Antibody Fv variants against an archaeal VapC9 PIN-like protein

The target was a VapC9 PIN-like domain-containing protein from Archaea, possibly a single domain of it. The site was the end of a helix and the following loop, near the C-terminus.

Target sequence: MYVIVDTSSMLFAMESRKSAIDTVELKYPGKGILISKGVIKELSGIGSGKGKRAATARSCLEILKLKNVKVDSNTGNVDRWILSRAGESDIYCVITNDTELFNRLRFKNIAVFKLSRNGILK

Starting Fv: VH: QITLKESGPTLVKPTQTLTLTCTFSGFVPPGYEVADSWIRQPPGKALEWLASIFDDDSKSNNPSLKSRLTVTKDTSKNQVVLTMTNMDPVDTATYYCARRTQYTGELHAFQIWGQGTLVTVSS VL: DIQMTQSPSSLSTSVGDRVTITCRASQDIGSNLAWYQQKPGKAPKLLIYAASKLLSGVASRFSGSGSGTDFTFTISSLQPEDVATYFCQQTFSRPPTFGQGTKLEIK

In silico complex, binder last:
């Protein structure tokens, strides 16, 4: 079983200098973590700039290098990939802080949580 | 106000294919998401979700019945159609269609139901 | 699939009494739970969504609470028109699944 994590949840956690990946590993120690290549592409694009948001994105990329995260080959739109992929039987839930994506997933009865500032899934 | 009505046969024989039609009337405001679903209830038992079709044309089927179920829609007729193959007496149930709508909310439950149609499967 | 277990399976009580029905999910579903009322020969009627949120137009004597795996449905003061079967549904993941129901009767 896998937990999908998107770009928005990774950036949100890192703004408080926390890892969304570590949070999921603590909550679901027996589950894998799945992202698309699109997440890496989005983070790389943001990280090529200047300022705090770019530094935050580069920190997320460093966490991904240190962790054993499964990466799907999809390089297309991340939200569209999540909406189609999350319905499959090997997906336990999705973690996203994008409210629009969250609501779309909920409407399709797909298990989804947001990260809080305390690192709690809700 | 939206209303839903199920139509189709009330008696089928084992192995036959069941086709049920849900006809919708009423208006859904712009910007609302819509999903249409089929749910059944065997006499005296819990409800069982069968399938859903969404306004983006995506579909989902109950995995326990996946190969037997086809859901389609015809927006020009305001209809959603369920086809269920290889009927068996254990499939005897009241079949409901239901609609969910939301604008920007947490409403993911079945808010609008048809009155249901009893389908009996017997020789 | 997430199994939903209700308790009690039936309940007989008096007009004006407080009614409590429980629902347990086989795994953590957060607050992703709905409650329905179903009268004999009728379609289900949604009362509560998101564990505790009352649908517009539903009487205020109905309430829900809980999160995670344990949920409670309450009728604060039973009315004659509340005779029905009540059941929960998890809205957390596919397939959406329903409790077996609690039949409520008046003594």
């Amino acid at each position: 079983m896998y937990v999908i994590v998107d770009t928005s949840s990774m950036l949100f956690a890192m703004e408080s200098r926390k890892s969304a990946i570590d949070t999921v590993e603590l909550k679901y120690p027996g589950k894998g973590i799945l992202i698309s290549k699109g997440v890496i592409k989005e983070l790389s694009g943001i990280g090529s700039g200047k300022g705090k948001r770019a530094a935050t994105a580069r920190s997320c990329l460093e966490i991904l290098k240190l962790k054993n995260v499964k990466v799907d080959s999809n390089t297309g739109n991340v939200d569209r990939w999540i909406l189609s992929r999350a319905g499959e039987s090997d997906i336990y839930c999705v973690i996203t802080n994008d409210t629009e994506l969250f609501n779309r997933l909920r409407f399709k009865n797909i298990a989804v949580f947001k990260l809080s500032r305390n690192g709690i899934l809700k | 106000q939206i209303t839903l009505k199920e139509s189709g046969p009330t008696l089928v024989k084992p192995t036959q294919t069941l086709t049920l039609t849900c006809t919708f009337s009423g208006f859904v405001p712009p910007g609302y998401e819509v999903a249409d679903s089929w749910i059944r209830q065997p006499p005296g038992k819990a409800l069982e979700w069968l399938a859903s079709i969404f306004d983006d044309d995506s579909k989902s089927n109950n995995p326990s019945l996946k190969s037997r179920l086809t859901v389609t829609k015809d927006t020009s007729k305001n209809q959603v159609v369920l086809t269920m193959t290889n009927m068996d007496p254990v499939d005897t149930a009241t079949y409901y269609c239901a609609r969910r709508t939301q604008y920007t909310g947490e409403l993911h439950a079945f808010q609008i139901w048809g009155q249901g149609t009893l389908v009996t499967v017997s020789s | 699939d997430i199994q939903m277990t209700q308790s009690p399976s039936s309940l007989s009580t008096s007009v004006g009494d407080r009614v409590t029905i429980t629902c347990r999910a086989s795994q953590d579903i957060g607050s992703n739970l709905a409650w329905y009322q179903q009268k004999p020969g009728k379609a289900p009627k949604l009362l509560i969504y998101a564990a505790s949120k009352l649908l517009s137009g539903v009487a205020s004597r109905f309430s829900g609470s809980g999160s995670g795996t344990d949920f409670t449905f309450t009728i604060s003061s039973l009315q004659p028109e509340d005779v029905a079967t009540y059941f929960c549904q998890q809205t957390f993941s596919r397939p959406p699944t329903f409790g077996q129901g609690t039949k409520l009767e008046i003594k």

Every structure and outcome here came from computation, and none was measured at the bench. Numbering ran sequentially along each chain, with Fv residues marked heavy or light. In the starting model, the heavy chain gathered around target R106, F107 and K108, while the light chain met R106 and K108 and continued along N109, A111 and F113. Each variant was made from the best design so far, the incumbent.

1. Light R to Y at position 94 sharply reduced predicted binding relative to the incumbent. This CDR-L3 arginine had hydrogen-bonded to the backbone of target K108, lain against target N109 and paired with N109 backbone to backbone. The variant could not be placed reliably, so its contacts were unknown. A rigid ring was probably a poor substitute for arginine's long, flexible hydrogen-bond donor.

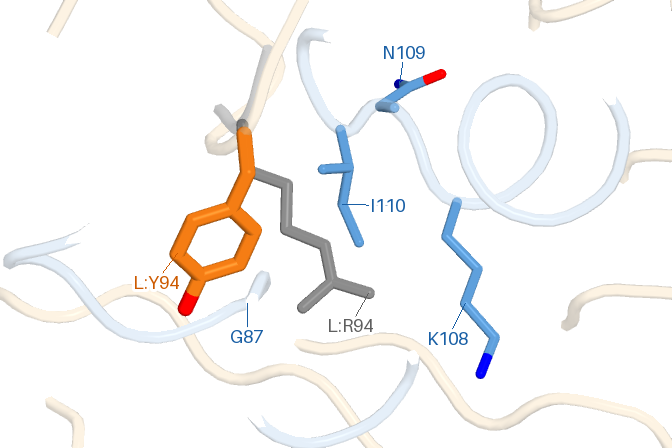
Light R to Y at position 94, with the old side chain gray, the new one orange, and target G87, K108, N109 and I110 blue. Throughout, dashed lines are the polar contacts of just the one model drawn; the description keeps to bonds found in a majority of the models.

2. With the incumbent as the baseline, heavy D to W at position 56 greatly lowered predicted affinity. The CDR-H2 aspartate had formed a salt bridge with target K108, which a bulky, neutral indole could not reproduce. No dependable complex emerged to distinguish lost charge from crowding.

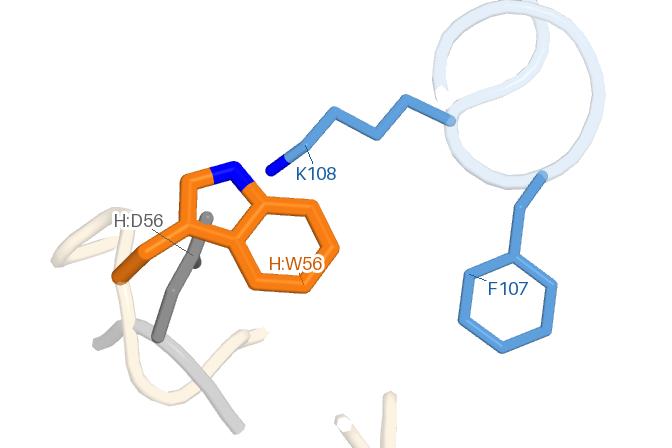
Heavy D to W at position 56, overlaid on the earlier pose beside target F107 and K108.

3. Light S to D at position 93, versus the incumbent: the variant was predicted to bind far more weakly. The CDR-L3 serine had rested against target A111. Putting a carboxylate beside that nonpolar residue may have carried a desolvation cost, though the variant's placement was too uncertain to show it.

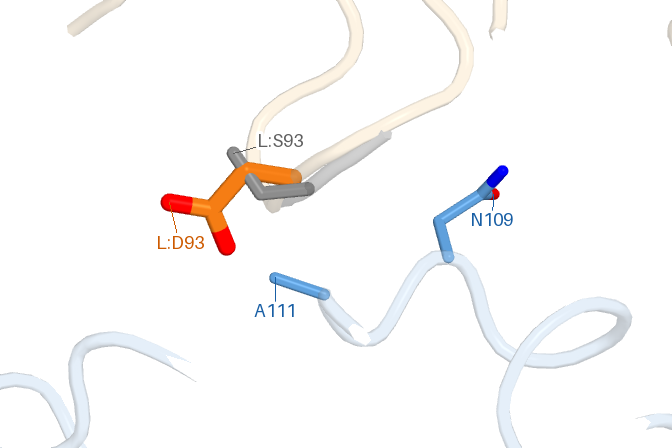
Light S to D at position 93, overlaid on the earlier pose near target N109 and A111.

4. Heavy H to V at position 108, together with light R to P at position 94, severely reduced modelled binding. The CDR-H3 histidine had touched and hydrogen-bonded to target R106, and the arginine had held target K108 and N109. Neither new side chain could hydrogen-bond, and proline also lacked a backbone NH. The complex was unresolved, and the loss could not be divided between the mutations.

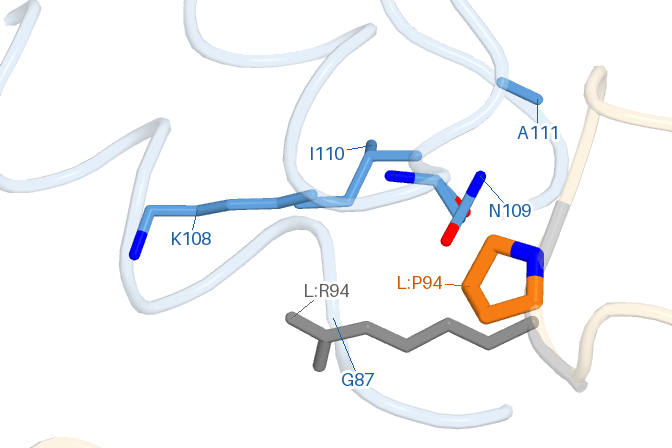
Light R to P at position 94, overlaid on the earlier pose near target K108, N109, I110 and A111.

5. Against the incumbent, heavy F to E at position 54 plus heavy Q to R at position 102 kept predicted affinity near baseline. In CDR-H2, F54 had contacted target F107 and K108; glutamate gave up F107 but stayed against K108 and formed a salt bridge with it. In CDR-H3, R102 retained glutamine's contact with F107, touched target N103 and made a salt bridge to target E100. The new ion pairs may have offset lost aromatic packing. Neither mutation was kept.

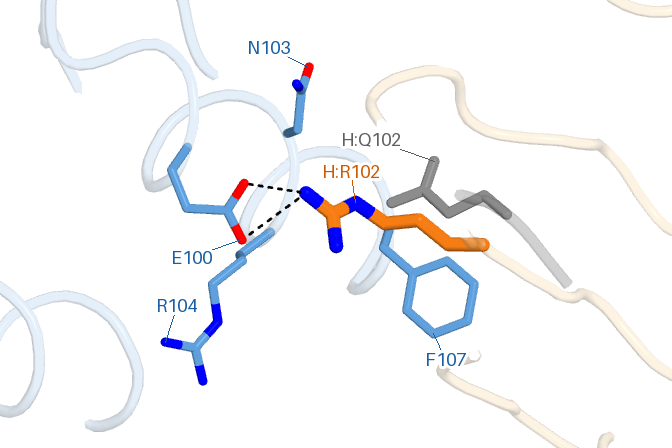
Heavy Q to R at position 102, with target E100, N103, R104 and F107.

6. Heavy D to G at position 56 with heavy Q to K at position 102 gave a variant expected to bind more weakly than the incumbent. Glycine lost the salt bridge to target K108 and made no lasting contact. The new lysine lay against target N103 and F107 but came close to the like charge of target R104, and the Fv shifted on the site. Either lost attraction or added repulsion could have contributed.

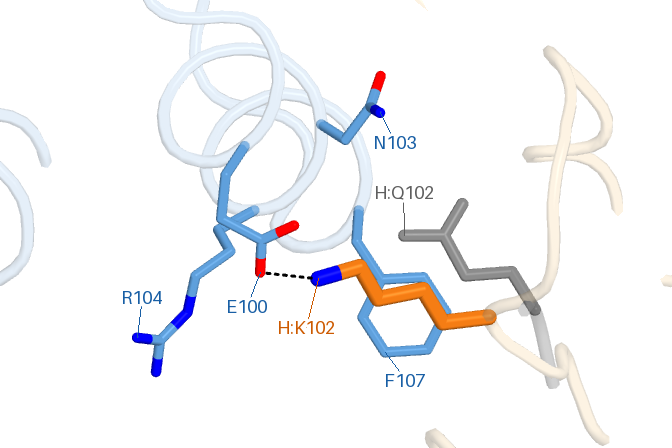
Heavy Q to K at position 102, with target E100, N103, R104 and F107.

7. The effect of heavy V to L at position 34 and heavy D to T at position 56 was a large reduction in predicted binding. V34, in CDR-H1, had only grazed target F107, whereas D56 had paired with target K108. No trustworthy arrangement was found. Three different replacements of D56 had now accompanied losses, suggesting that its charge mattered, although only tryptophan was tested alone.

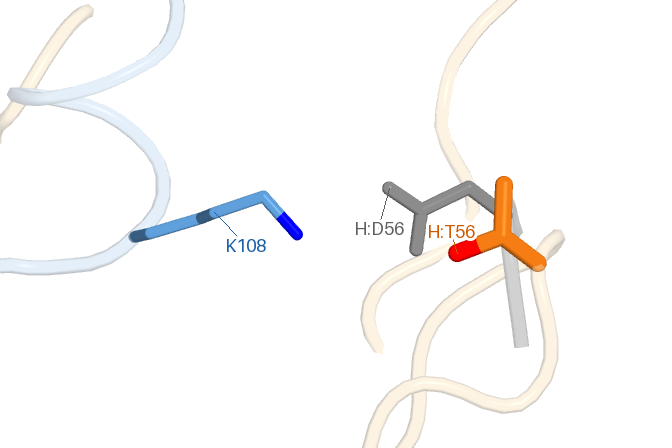
Heavy D to T at position 56, overlaid on the earlier pose beside target K108.

8. With the incumbent as the baseline, heavy R to K at position 100 raised predicted affinity. Like arginine, this CDR-H3 lysine lay against target F107 and hydrogen-bonded to its backbone, but it added a hydrogen bond to target N109. Its compact ammonium group apparently fitted between the two partners better than the broad guanidinium, with no change in charge. This variant became the incumbent.

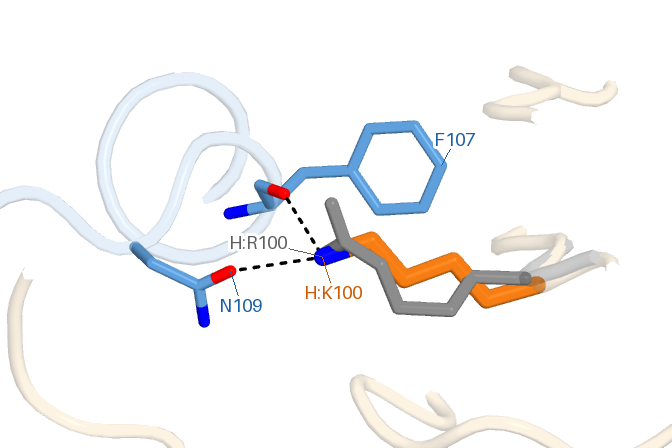
Heavy R to K at position 100, with target F107 and N109.

9. Light N to D at position 32, versus the new incumbent: the variant was computed to bind much more weakly. The CDR-L1 asparagine had hydrogen-bonded to target R106. Aspartate might have seemed a natural partner for that arginine, yet no reliable complex was obtained. The contacts did not explain the result.

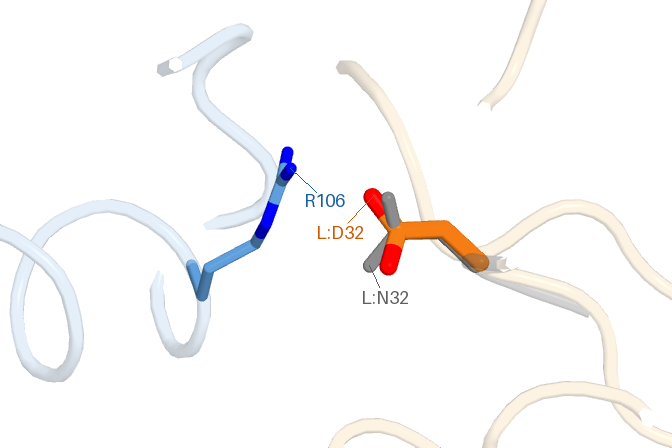
Light N to D at position 32, overlaid on the earlier pose beside target R106.

10. Heavy H to N at position 108 improved predicted binding. In the incumbent, the histidine had simply leaned on target R106, without the hydrogen bond seen at the start. Asparagine hydrogen-bonded to the R106 backbone, suggesting that a small amide suited the main chain at this helix end. The mutation was carried forward with heavy K100.

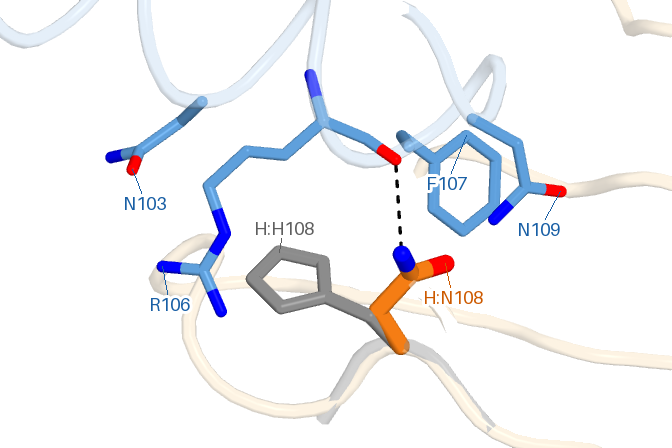
Heavy H to N at position 108, with target N103, R106, F107 and N109.

11. Against that baseline, heavy S to G at position 58 plus light R to S at position 94 lowered predicted affinity. In CDR-H2, glycine lost serine's hydrogen bond to target K108 and scarcely reached it. Light S94 kept the backbone pairing with target N109 but lost both the packing there and the bond to the K108 backbone. Both chains thus loosened their hold on K108, and neither mutation could be blamed alone.

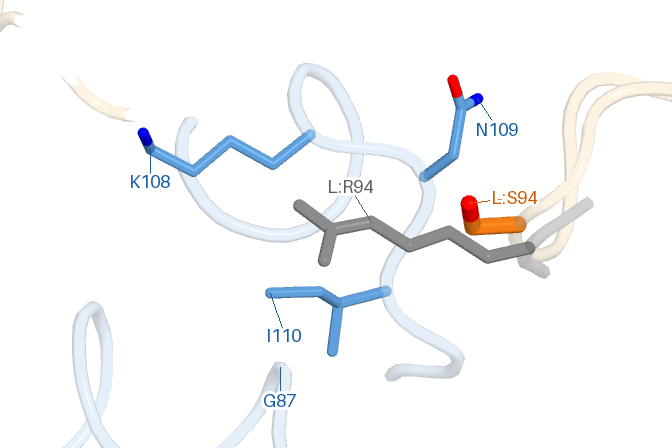
Light R to S at position 94, with target G87, K108, N109 and I110.

12. Heavy E to M at position 33 with heavy S to A at position 60, versus the incumbent: the variant was predicted to bind tighter. In CDR-H1, glutamate had contacted target F107, while methionine covered both F107 and R104. A flexible nonpolar chain plausibly suited the ring and the arginine's aliphatic stem. Position 60, in CDR-H2, made no persistent contact before or after, but an indirect contribution was not excluded. Both mutations entered the incumbent.

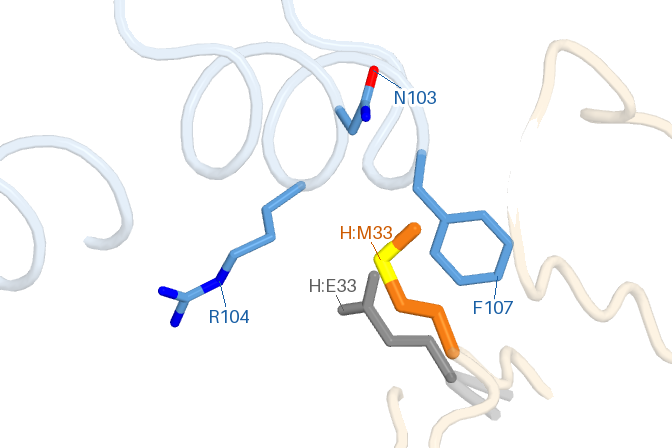
Heavy E to M at position 33, with target N103, R104 and F107.

13. Heavy M to L at position 33 did essentially nothing to modelled binding. Leucine met target R104 and F107 as methionine had, suggesting that nonpolar bulk mattered more than sulfur or exact shape. Methionine stayed.

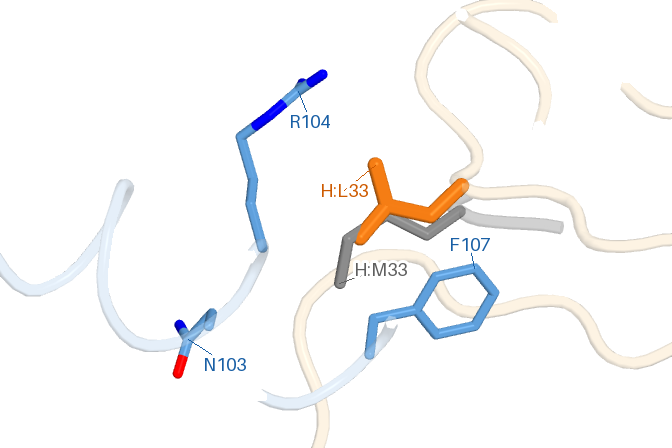
Heavy M to L at position 33, with target N103, R104 and F107.

14. Light N to Q at position 32 left predicted affinity at about the incumbent's level. The longer amide rested against target R106 instead of hydrogen-bonding to it. Elsewhere, the heavy G105 backbone gained a hydrogen bond to R106 and light F92 paired backbones with target A111, while heavy N108 lost contact with target F107. These changes appeared to cancel, and asparagine was retained.

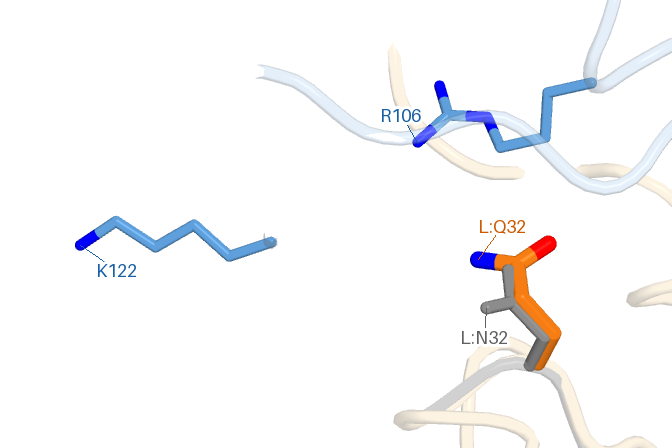
Light N to Q at position 32, with target R106 and K122.

15. Light R to L at position 94 gave a variant predicted to bind far more weakly than the incumbent. Leucine preserved both the packing and the backbone pairing with target N109, but lost the hydrogen bond to the target K108 backbone. This pointed to arginine's charged, hydrogen-bonding tip, which every replacement had lacked. The contacts did not explain why the serine-containing variant had lost less.

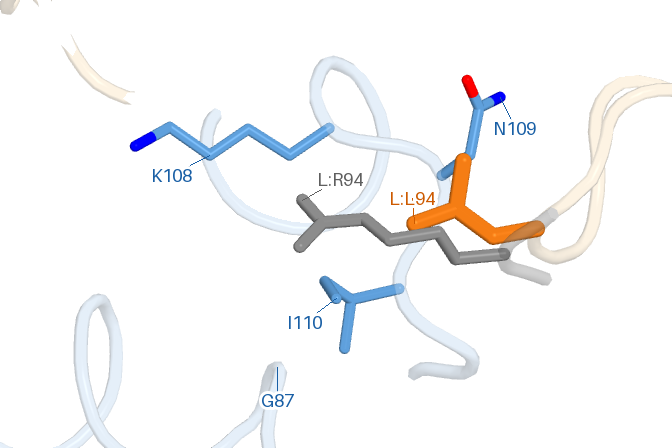
Light R to L at position 94, with target G87, K108, N109 and I110.

16. Heavy F to Y at position 54 made essentially no difference to predicted binding. Both rings lay against target F107 and K108, and the hydroxyl added no evident interaction. The incumbent was unchanged.

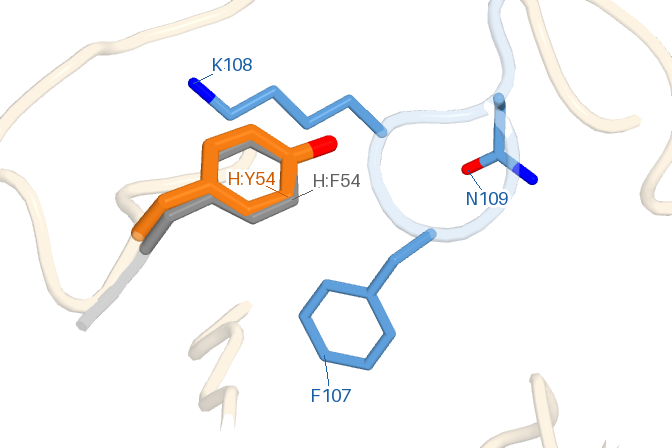
Heavy F to Y at position 54, with target F107, K108 and N109.

The best design overall was variant 12, carrying heavy M33, A60, K100 and N108 with the starting light chain. Its interface was modelled with confidence, and its predicted binding was far better than that of the start.

Final Fv: VH: QITLKESGPTLVKPTQTLTLTCTFSGFVPPGYMVADSWIRQPPGKALEWLASIFDDDSKANNPSLKSRLTVTKDTSKNQVVLTMTNMDPVDTATYYCARKTQYTGELNAFQIWGQGTLVTVSS VL: DIQMTQSPSSLSTSVGDRVTITCRASQDIGSNLAWYQQKPGKAPKLLIYAASKLLSGVASRFSGSGSGTDFTFTISSLQPEDVATYFCQQTFSRPPTFGQGTKLEIK

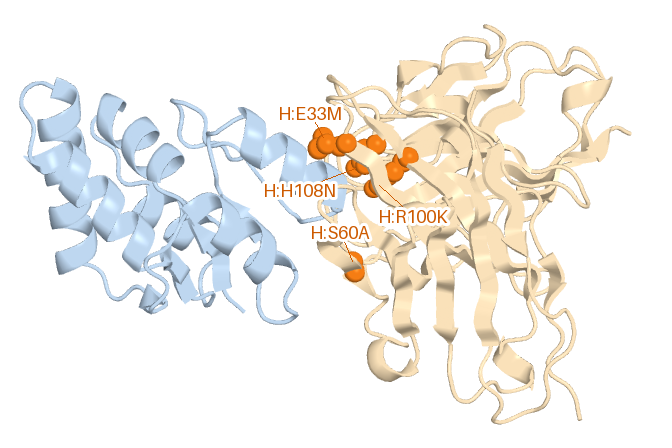
The whole final complex, with the target pale blue, the Fv pale orange and side chains that differ from the start as orange spheres.

The predictions favored surrounding target F107 with heavy M33, A35, F54, K100, Q102 and N108. Methionine or leucine served at heavy 33, and phenylalanine or tyrosine at heavy 54, where glutamate was also tolerated alongside heavy R102. They favored well-placed hydrogen bonds to the backbone at the helix end: heavy N108 to target R106, heavy K100 to F107, and light R94 to K108, with the last two also engaging target N109. Target K108 was well served by an acidic heavy D56 and the hydroxyl of heavy S58, and target R106 by a neutral amide at light 32, while light F92 covered target A111 and F113. The predictions argued against replacing light R94, removing the charge at heavy 56, or putting aspartate at light 32 or 93, despite the site's many basic residues.